Side-chain swaps in an antibody against a DUF6881 domain

The surface this antibody Fv covers is a patch of hydrophobic side chains, contributed by strands and a helix, bordered by loops rich in acidic residues. It belongs to the target, a DUF6881 domain-containing protein from Pseudomonadota, of which the sequence shown may be a single domain. Nothing here is measured in a laboratory: every structure and every effect on binding is a computed prediction.

Target sequence: MEYIDVEWLHQDSNEPVRLVSELDHRRYEIRKLEFFSGGKVGFASQDRNSPGTELGNAEVPSLTEINESLEFNGISISSQTFEILWAAHAVPAA

Starting antibody: VH: EVQLQQSGAELVKPGASVKLSCKASGYTLSDLTMYWVKQRPGQGPEWIGEIKLIIMNLKFNEKFKSKATLTVDKSSSTAYIQLSSLTSEDSAVYYCSSAEYDREVLRAFKYWGQGTTLTVSS VL: DVVMTQTPKFLLVSAGDRVTITCKASQSVSRNLAWYQQKPGQSPKLLIYYASNRHTGVPDRFTGSGYGTDFTFTISAVQAEDLAVYFCQQSSGNPATFGGGTKLEIK

HC and LC mark the antibody's heavy and light chains, numbered sequentially along each chain rather than by an antibody scheme. At the start, HC Ile54 and Ile55 in CDR-H2 lie on the patch formed by target Trp8, Leu19, Ile66 and Phe72, while nearby HC lysines pair with target glutamates. CDR-H3 and CDR-L3 reach the target loop around Asp12 and Asn14. Each mutant is built on the baseline, the best design so far, and compared with it.

Mutant 1. Serine in place of HC Asp102, in CDR-H3, leaves the score essentially unchanged. The aspartate has no stable partner, and the serine only grazes target Glu71. Elsewhere, HC Lys59 trades target Glu34 and the Gly52 backbone for the Asn14 backbone, and HC Tyr101 comes off target Glu71. Removing an acid near an acidic surface seems sensible but brings no net benefit here, so the baseline stays.

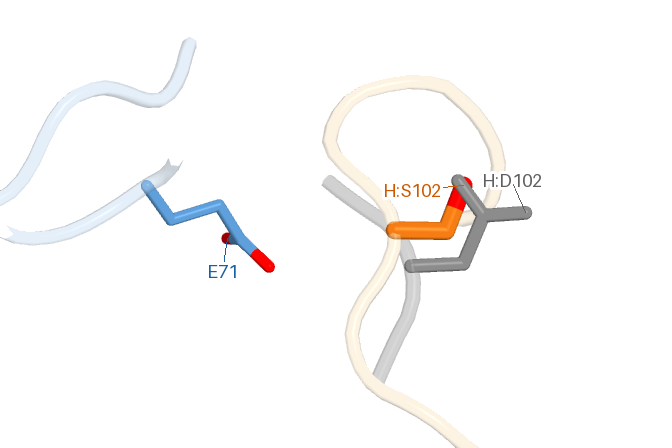
Serine in place of HC Asp102 near target Glu71, with the old side chain gray, the new one orange and target residues blue. These views use one predicted model apiece and draw its polar contacts as dashes; a bond that most other predictions lack is treated as absent in the text.

Mutant 2. With asparagine in place of HC Leu106, also in CDR-H3, the modelled interface improves. The leucine rests against target Asp12, whereas the asparagine makes no lasting contact, so no new interaction explains the gain. Possibly a polar amide is more comfortable than a hydrocarbon beside a carboxylate that prefers to stay hydrated. This mutant becomes the baseline.

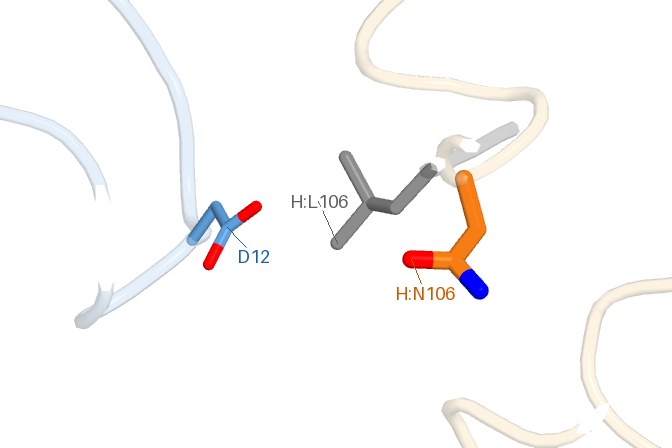
Asparagine in place of HC Leu106, shown with target Asp12.

Mutant 3. Lysine in place of HC Leu53, in CDR-H2, brings a large predicted loss. Either residue only brushes target Pro61, but the surroundings shift. HC Lys74 exchanges a backbone hydrogen bond to target Glu59 for a salt bridge, HC Ile54 reaches target Glu65, and HC Tyr101 bonds to the target's Leu9 backbone. Meanwhile HC Lys52 loses its salt bridge to target Glu15, which may matter more than these additions. The leucine stays.

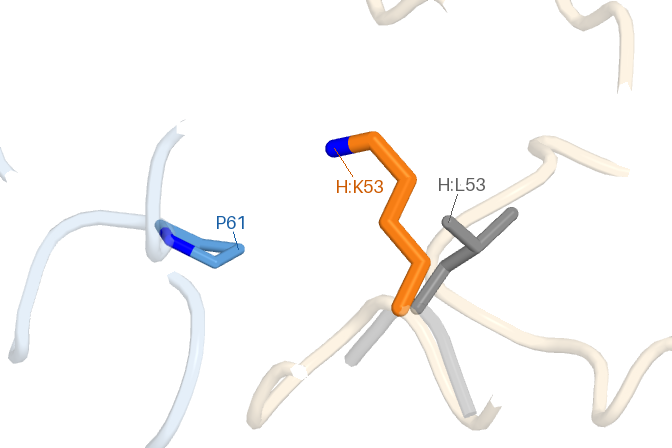
Lysine in place of HC Leu53, shown with target Pro61.

Mutant 4. Valine in place of HC Ile54, leucine in place of HC Met56 and threonine in place of HC Leu58 together make a design far inferior by the score. In the baseline, these CDR-H2 residues cover target Phe72, the Gly56, Ala58 and Val60 stretch, and Glu54, respectively. The mutant cannot be placed reliably on the target, so its contacts are unknown. Shortening several packing side chains may spoil the fit, but no single swap can be blamed, and none is kept.

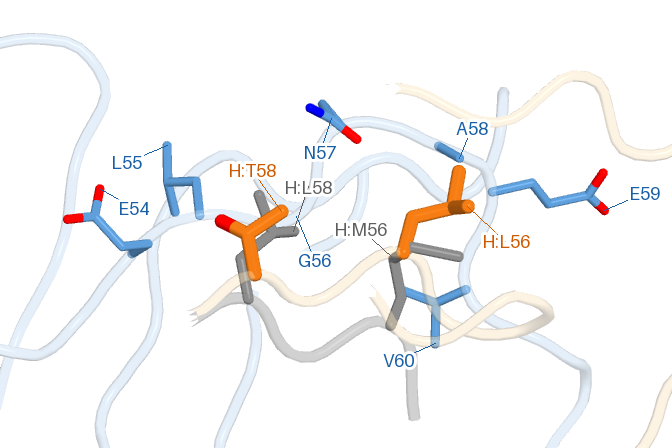
Leucine in place of HC Met56 and threonine in place of HC Leu58, laid onto the earlier design's pose beside target residues Glu54 to Val60.

Mutant 5. When proline goes in place of HC Glu50, at the start of CDR-H2, the modelled interface deteriorates sharply. The glutamate sits near the like charge of target Glu15, yet this way of removing it leaves no trustworthy binding pose. Proline restricts the backbone and lacks an amide hydrogen, so it may distort the strand supporting the loop. The swap is dropped.

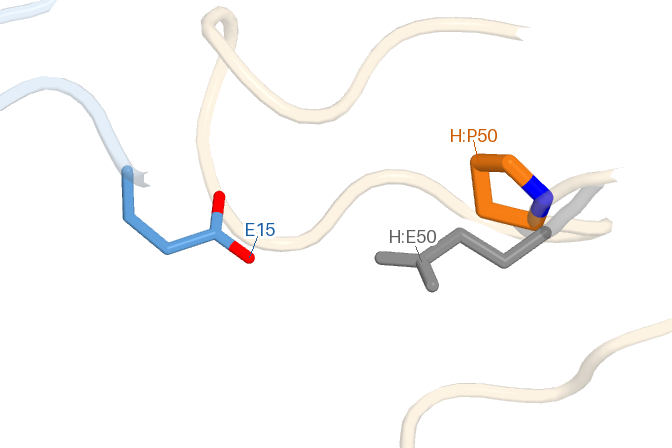
Proline in place of HC Glu50, laid onto the earlier design's pose near target Glu15.

Mutant 6. Methionine in place of HC Leu58, in CDR-H2, is inferior by the score. The leucine lies against target Glu54, while the methionine settles on target Gly56 and Asn57. Both pack, so the contacts alone do not explain the loss, though a flexible, unbranched chain may fit this loop less firmly. The baseline stands.

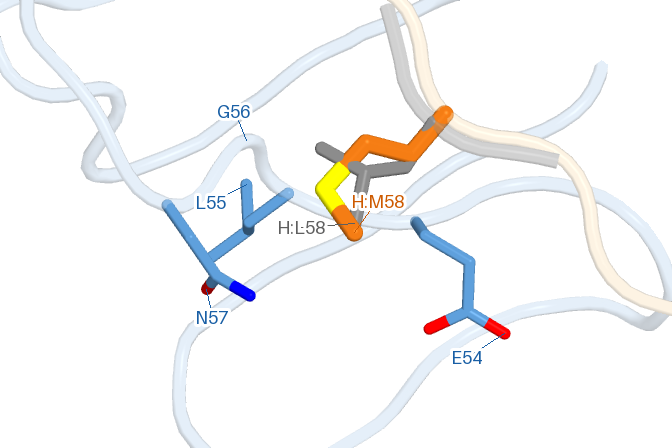
Methionine in place of HC Leu58, beside target Glu54, Leu55, Gly56 and Asn57.

Mutant 7. A large predicted loss follows from glycine in place of HC Leu58. The side chain that meets target Glu54 is gone, and the complex has no dependable pose. Glycine also loosens the backbone. Taken with methionine, this suggests that the position needs bulk and that leucine's shape suits it, and leucine is retained.

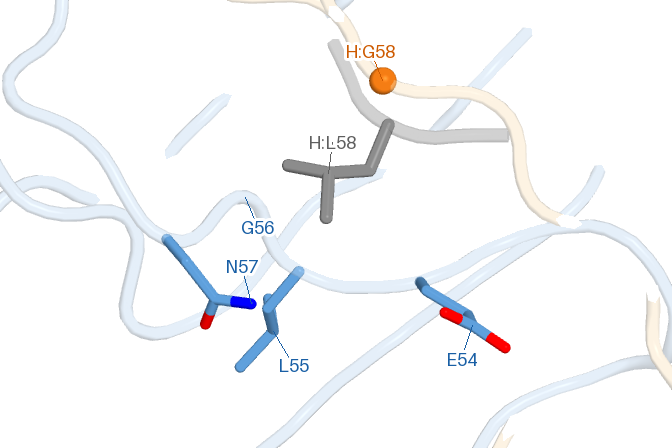
Glycine in place of HC Leu58, shown with target residues Glu54 to Asn57.

Mutant 8. Tyrosine in place of HC Ile51, in CDR-H2, makes the modelled interface deteriorate. The isoleucine has no regular target contact, whereas the tyrosine leans on target Gly56 and hydrogen-bonds to Asn57, including its backbone. HC Met56 loses its own contact with target Gly56. The large ring may crowd the loop at a cost that its new bonds do not repay. It is not carried forward.

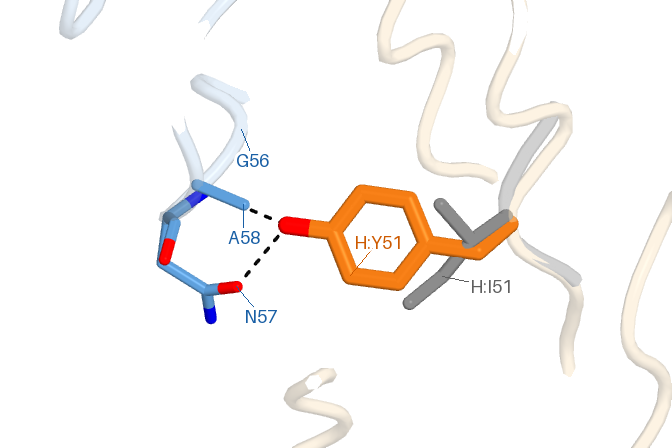
Tyrosine in place of HC Ile51, beside target Gly56, Asn57 and Ala58.

Mutant 9. Phenylalanine in place of HC Ile55, in CDR-H2, is much inferior by the score. The isoleucine nestles among target Trp8, Leu19 and Phe72, and with phenylalanine the antibody's placement becomes uncertain. Both residues are hydrophobic, so the likely problem is shape, with a broad, rigid ring failing to fit where a compact branched chain does. Isoleucine remains.

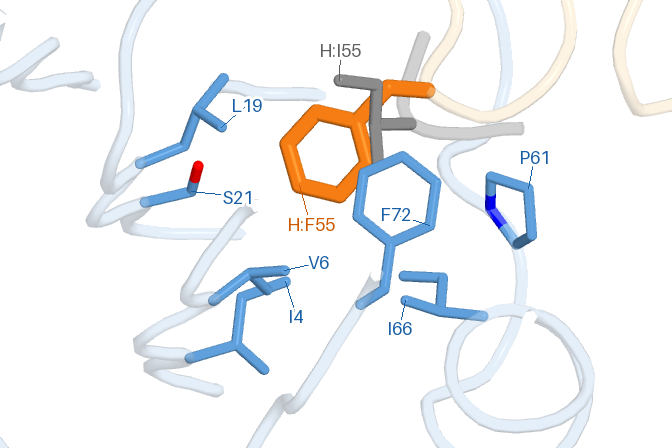
Phenylalanine in place of HC Ile55, among target residues including Leu19, Ile66 and Phe72.

Mutant 10. Aspartate in place of LC Ser92, in CDR-L3, gives neither a predicted gain nor a loss. Both residues hydrogen-bond to target Asn14 through their backbone, which probably explains the tolerance. Farther off, HC Ile55 picks up target Ile66 and HC Met56 lets go of target Gly56. The baseline is unchanged.

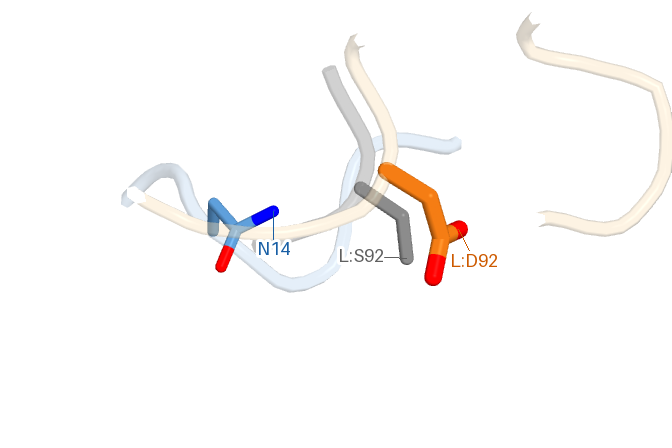
Aspartate in place of LC Ser92, shown with target Asn14.

Mutant 11. Lysine in place of HC Asn57, serine in place of HC Asp102 and serine in place of HC Val105 jointly yield a predicted gain. In CDR-H2, the asparagine hydrogen-bonds to target Glu34. The lysine instead lays its hydrocarbon stem along target Trp8 and Pro16 and forms salt bridges with Glu15 and Glu34, a good chemical match for a hydrophobic patch with an acidic rim. In CDR-H3, HC Ser105 meets target Asp12 where the valine has no steady partner, and position 102 stays unengaged. HC Met56 slips off target Gly56. The lysine is a plausible contributor, especially as Ser102 alone is neutral in mutant 1, but its effect is not isolated. All three swaps enter the baseline.

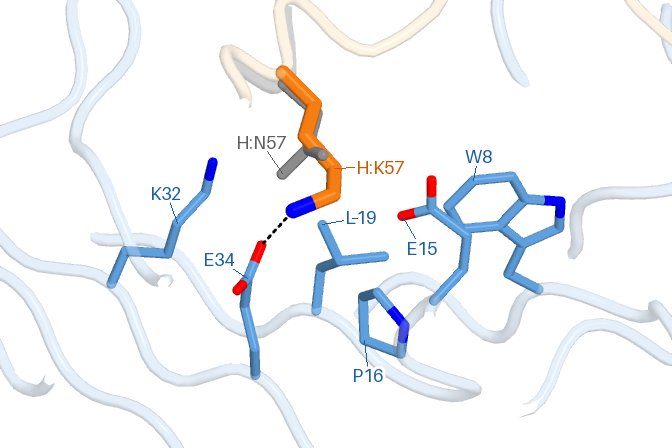
Lysine in place of HC Asn57, among target residues including Trp8, Glu15, Pro16 and Glu34.

Mutant 12. The modelled interface holds level with serine in place of LC Gly93, in CDR-L3. Old and new residues alike only skim target Asn14, so the added hydroxyl appears to have little to do. The swap is left out.

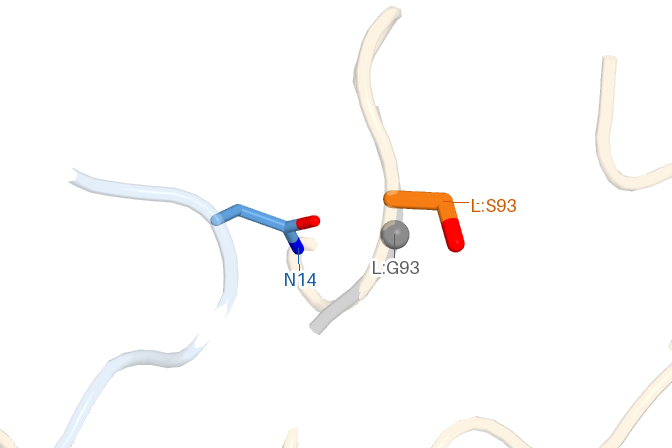
Serine in place of LC Gly93, shown with target Asn14.

Mutant 13. Leucine in place of HC Tyr101, in CDR-H3, proves superior by the score. The tyrosine hydrogen-bonds to target Trp8 and presses on Trp8, Glu71 and Phe72, whereas the leucine has only light contact with Glu71 and Phe72. Its neighbours, however, engage more. The HC Ser102 backbone bonds to target Glu71, HC Arg103 rests on target Leu9, and HC Met56 regains target Gly56. The smaller side chain may let the loop settle more favorably. This is the new baseline.

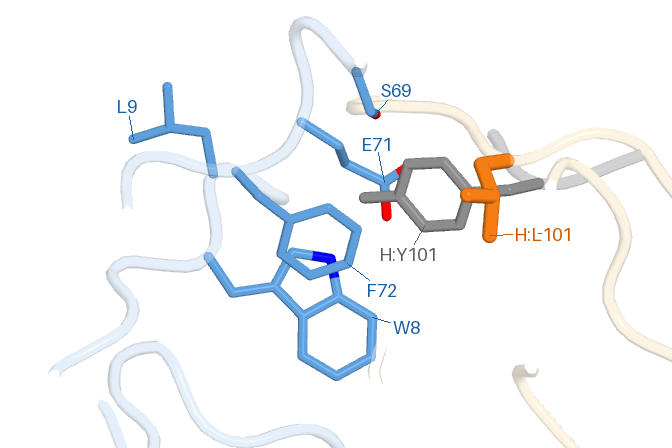
Leucine in place of HC Tyr101, near target residues including Trp8, Leu9, Glu71 and Phe72.

Mutant 14. Glutamine in place of HC Ala99, at the base of CDR-H3, makes no appreciable difference to the score. Neither residue holds a contact with the target, so the extra length and polarity seem to go unused. Alanine is kept.

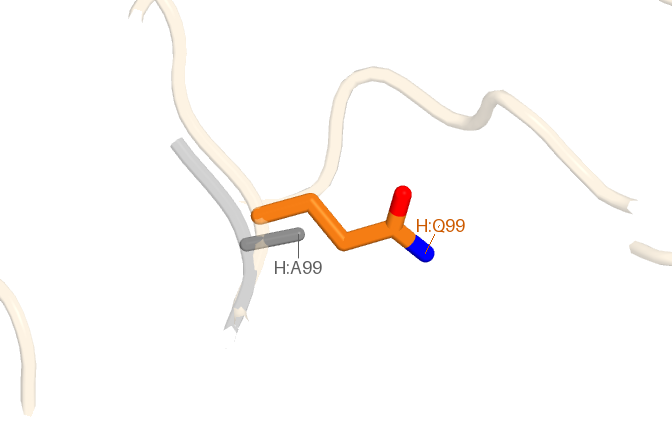
Glutamine in place of HC Ala99, with no target residue close enough to be drawn.

Mutant 15. With arginine in place of HC Lys52, isoleucine in place of HC Leu53 and asparagine in place of LC Ser92, the modelled interface deteriorates greatly. The arginine still lies on target Trp8, but its salt bridge goes to Glu71 instead of Glu15. HC position 53 still grazes target Pro61, and LC position 92 keeps its backbone bond to target Asn14. HC Met56 loses target Gly56, and HC Lys59 loses the target's Asn14 backbone. The broken link to Glu15 echoes mutant 3 and is a reasonable suspect, though the swaps cannot be separated. None is adopted.

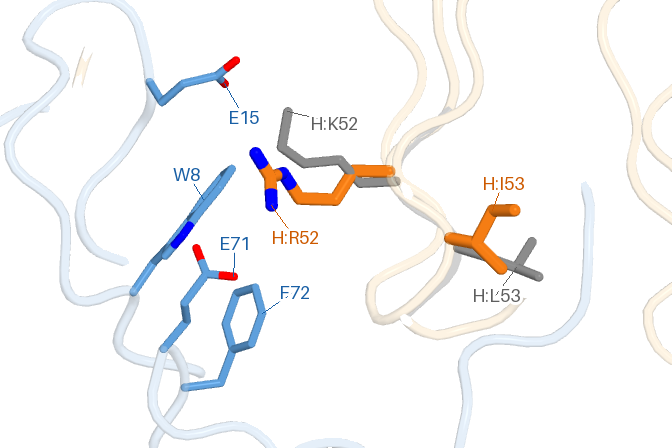
Arginine in place of HC Lys52 and isoleucine in place of HC Leu53, with target Trp8, Glu15, Glu71 and Phe72.

The best design overall is mutant 13, which carries HC Lys57, Leu101, Ser102, Ser105 and Asn106. It shows a large predicted gain over the start, and its interface is modelled with confidence.

Final antibody: VH: EVQLQQSGAELVKPGASVKLSCKASGYTLSDLTMYWVKQRPGQGPEWIGEIKLIIMKLKFNEKFKSKATLTVDKSSSTAYIQLSSLTSEDSAVYYCSSAELSRESNRAFKYWGQGTTLTVSS VL: DVVMTQTPKFLLVSAGDRVTITCKASQSVSRNLAWYQQKPGQSPKLLIYYASNRHTGVPDRFTGSGYGTDFTFTISAVQAEDLAVYFCQQSSGNPATFGGGTKLEIK

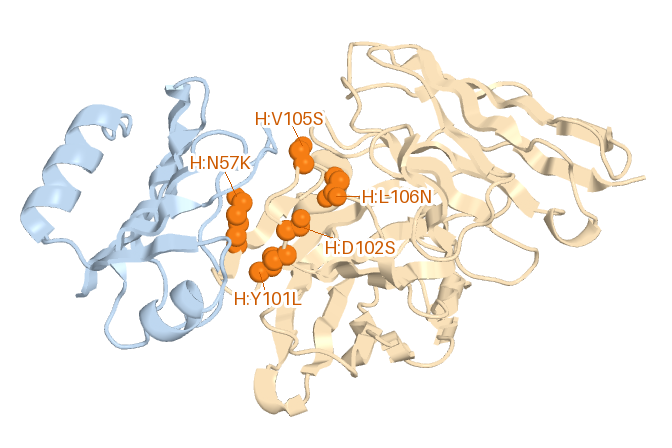
The whole final complex, with the target pale blue, the antibody pale orange and side chains that differ from the start as orange spheres.

Against this target, the predictions favor an interface carried by CDR-H2. Branched aliphatic side chains at HC 54 and 55 cover target Trp8, Leu19, Ile66 and Phe72, while HC Met56 and Leu58 lie along the target loop from Gly56 to Val60. Lysines at HC 52, 57 and 59 meet target Glu15, with Lys57 also reaching Glu34, and HC Lys65 pairs with target Glu54. In CDR-H3, the predictions favor leucine over tyrosine at HC 101 and small polar residues at HC 105 and 106, by the target's Gln11 and Asp12. CDR-L3 holds target Asn14 through its backbone and tolerates the single swaps tried there.

The predictions disfavor aromatic rings at HC 51 or 55, proline at HC 50, lysine at HC 53, and methionine or glycine at HC 58. Changes that pull HC 52 away from target Glu15 also deserve caution, since both mutants that do so show large predicted losses.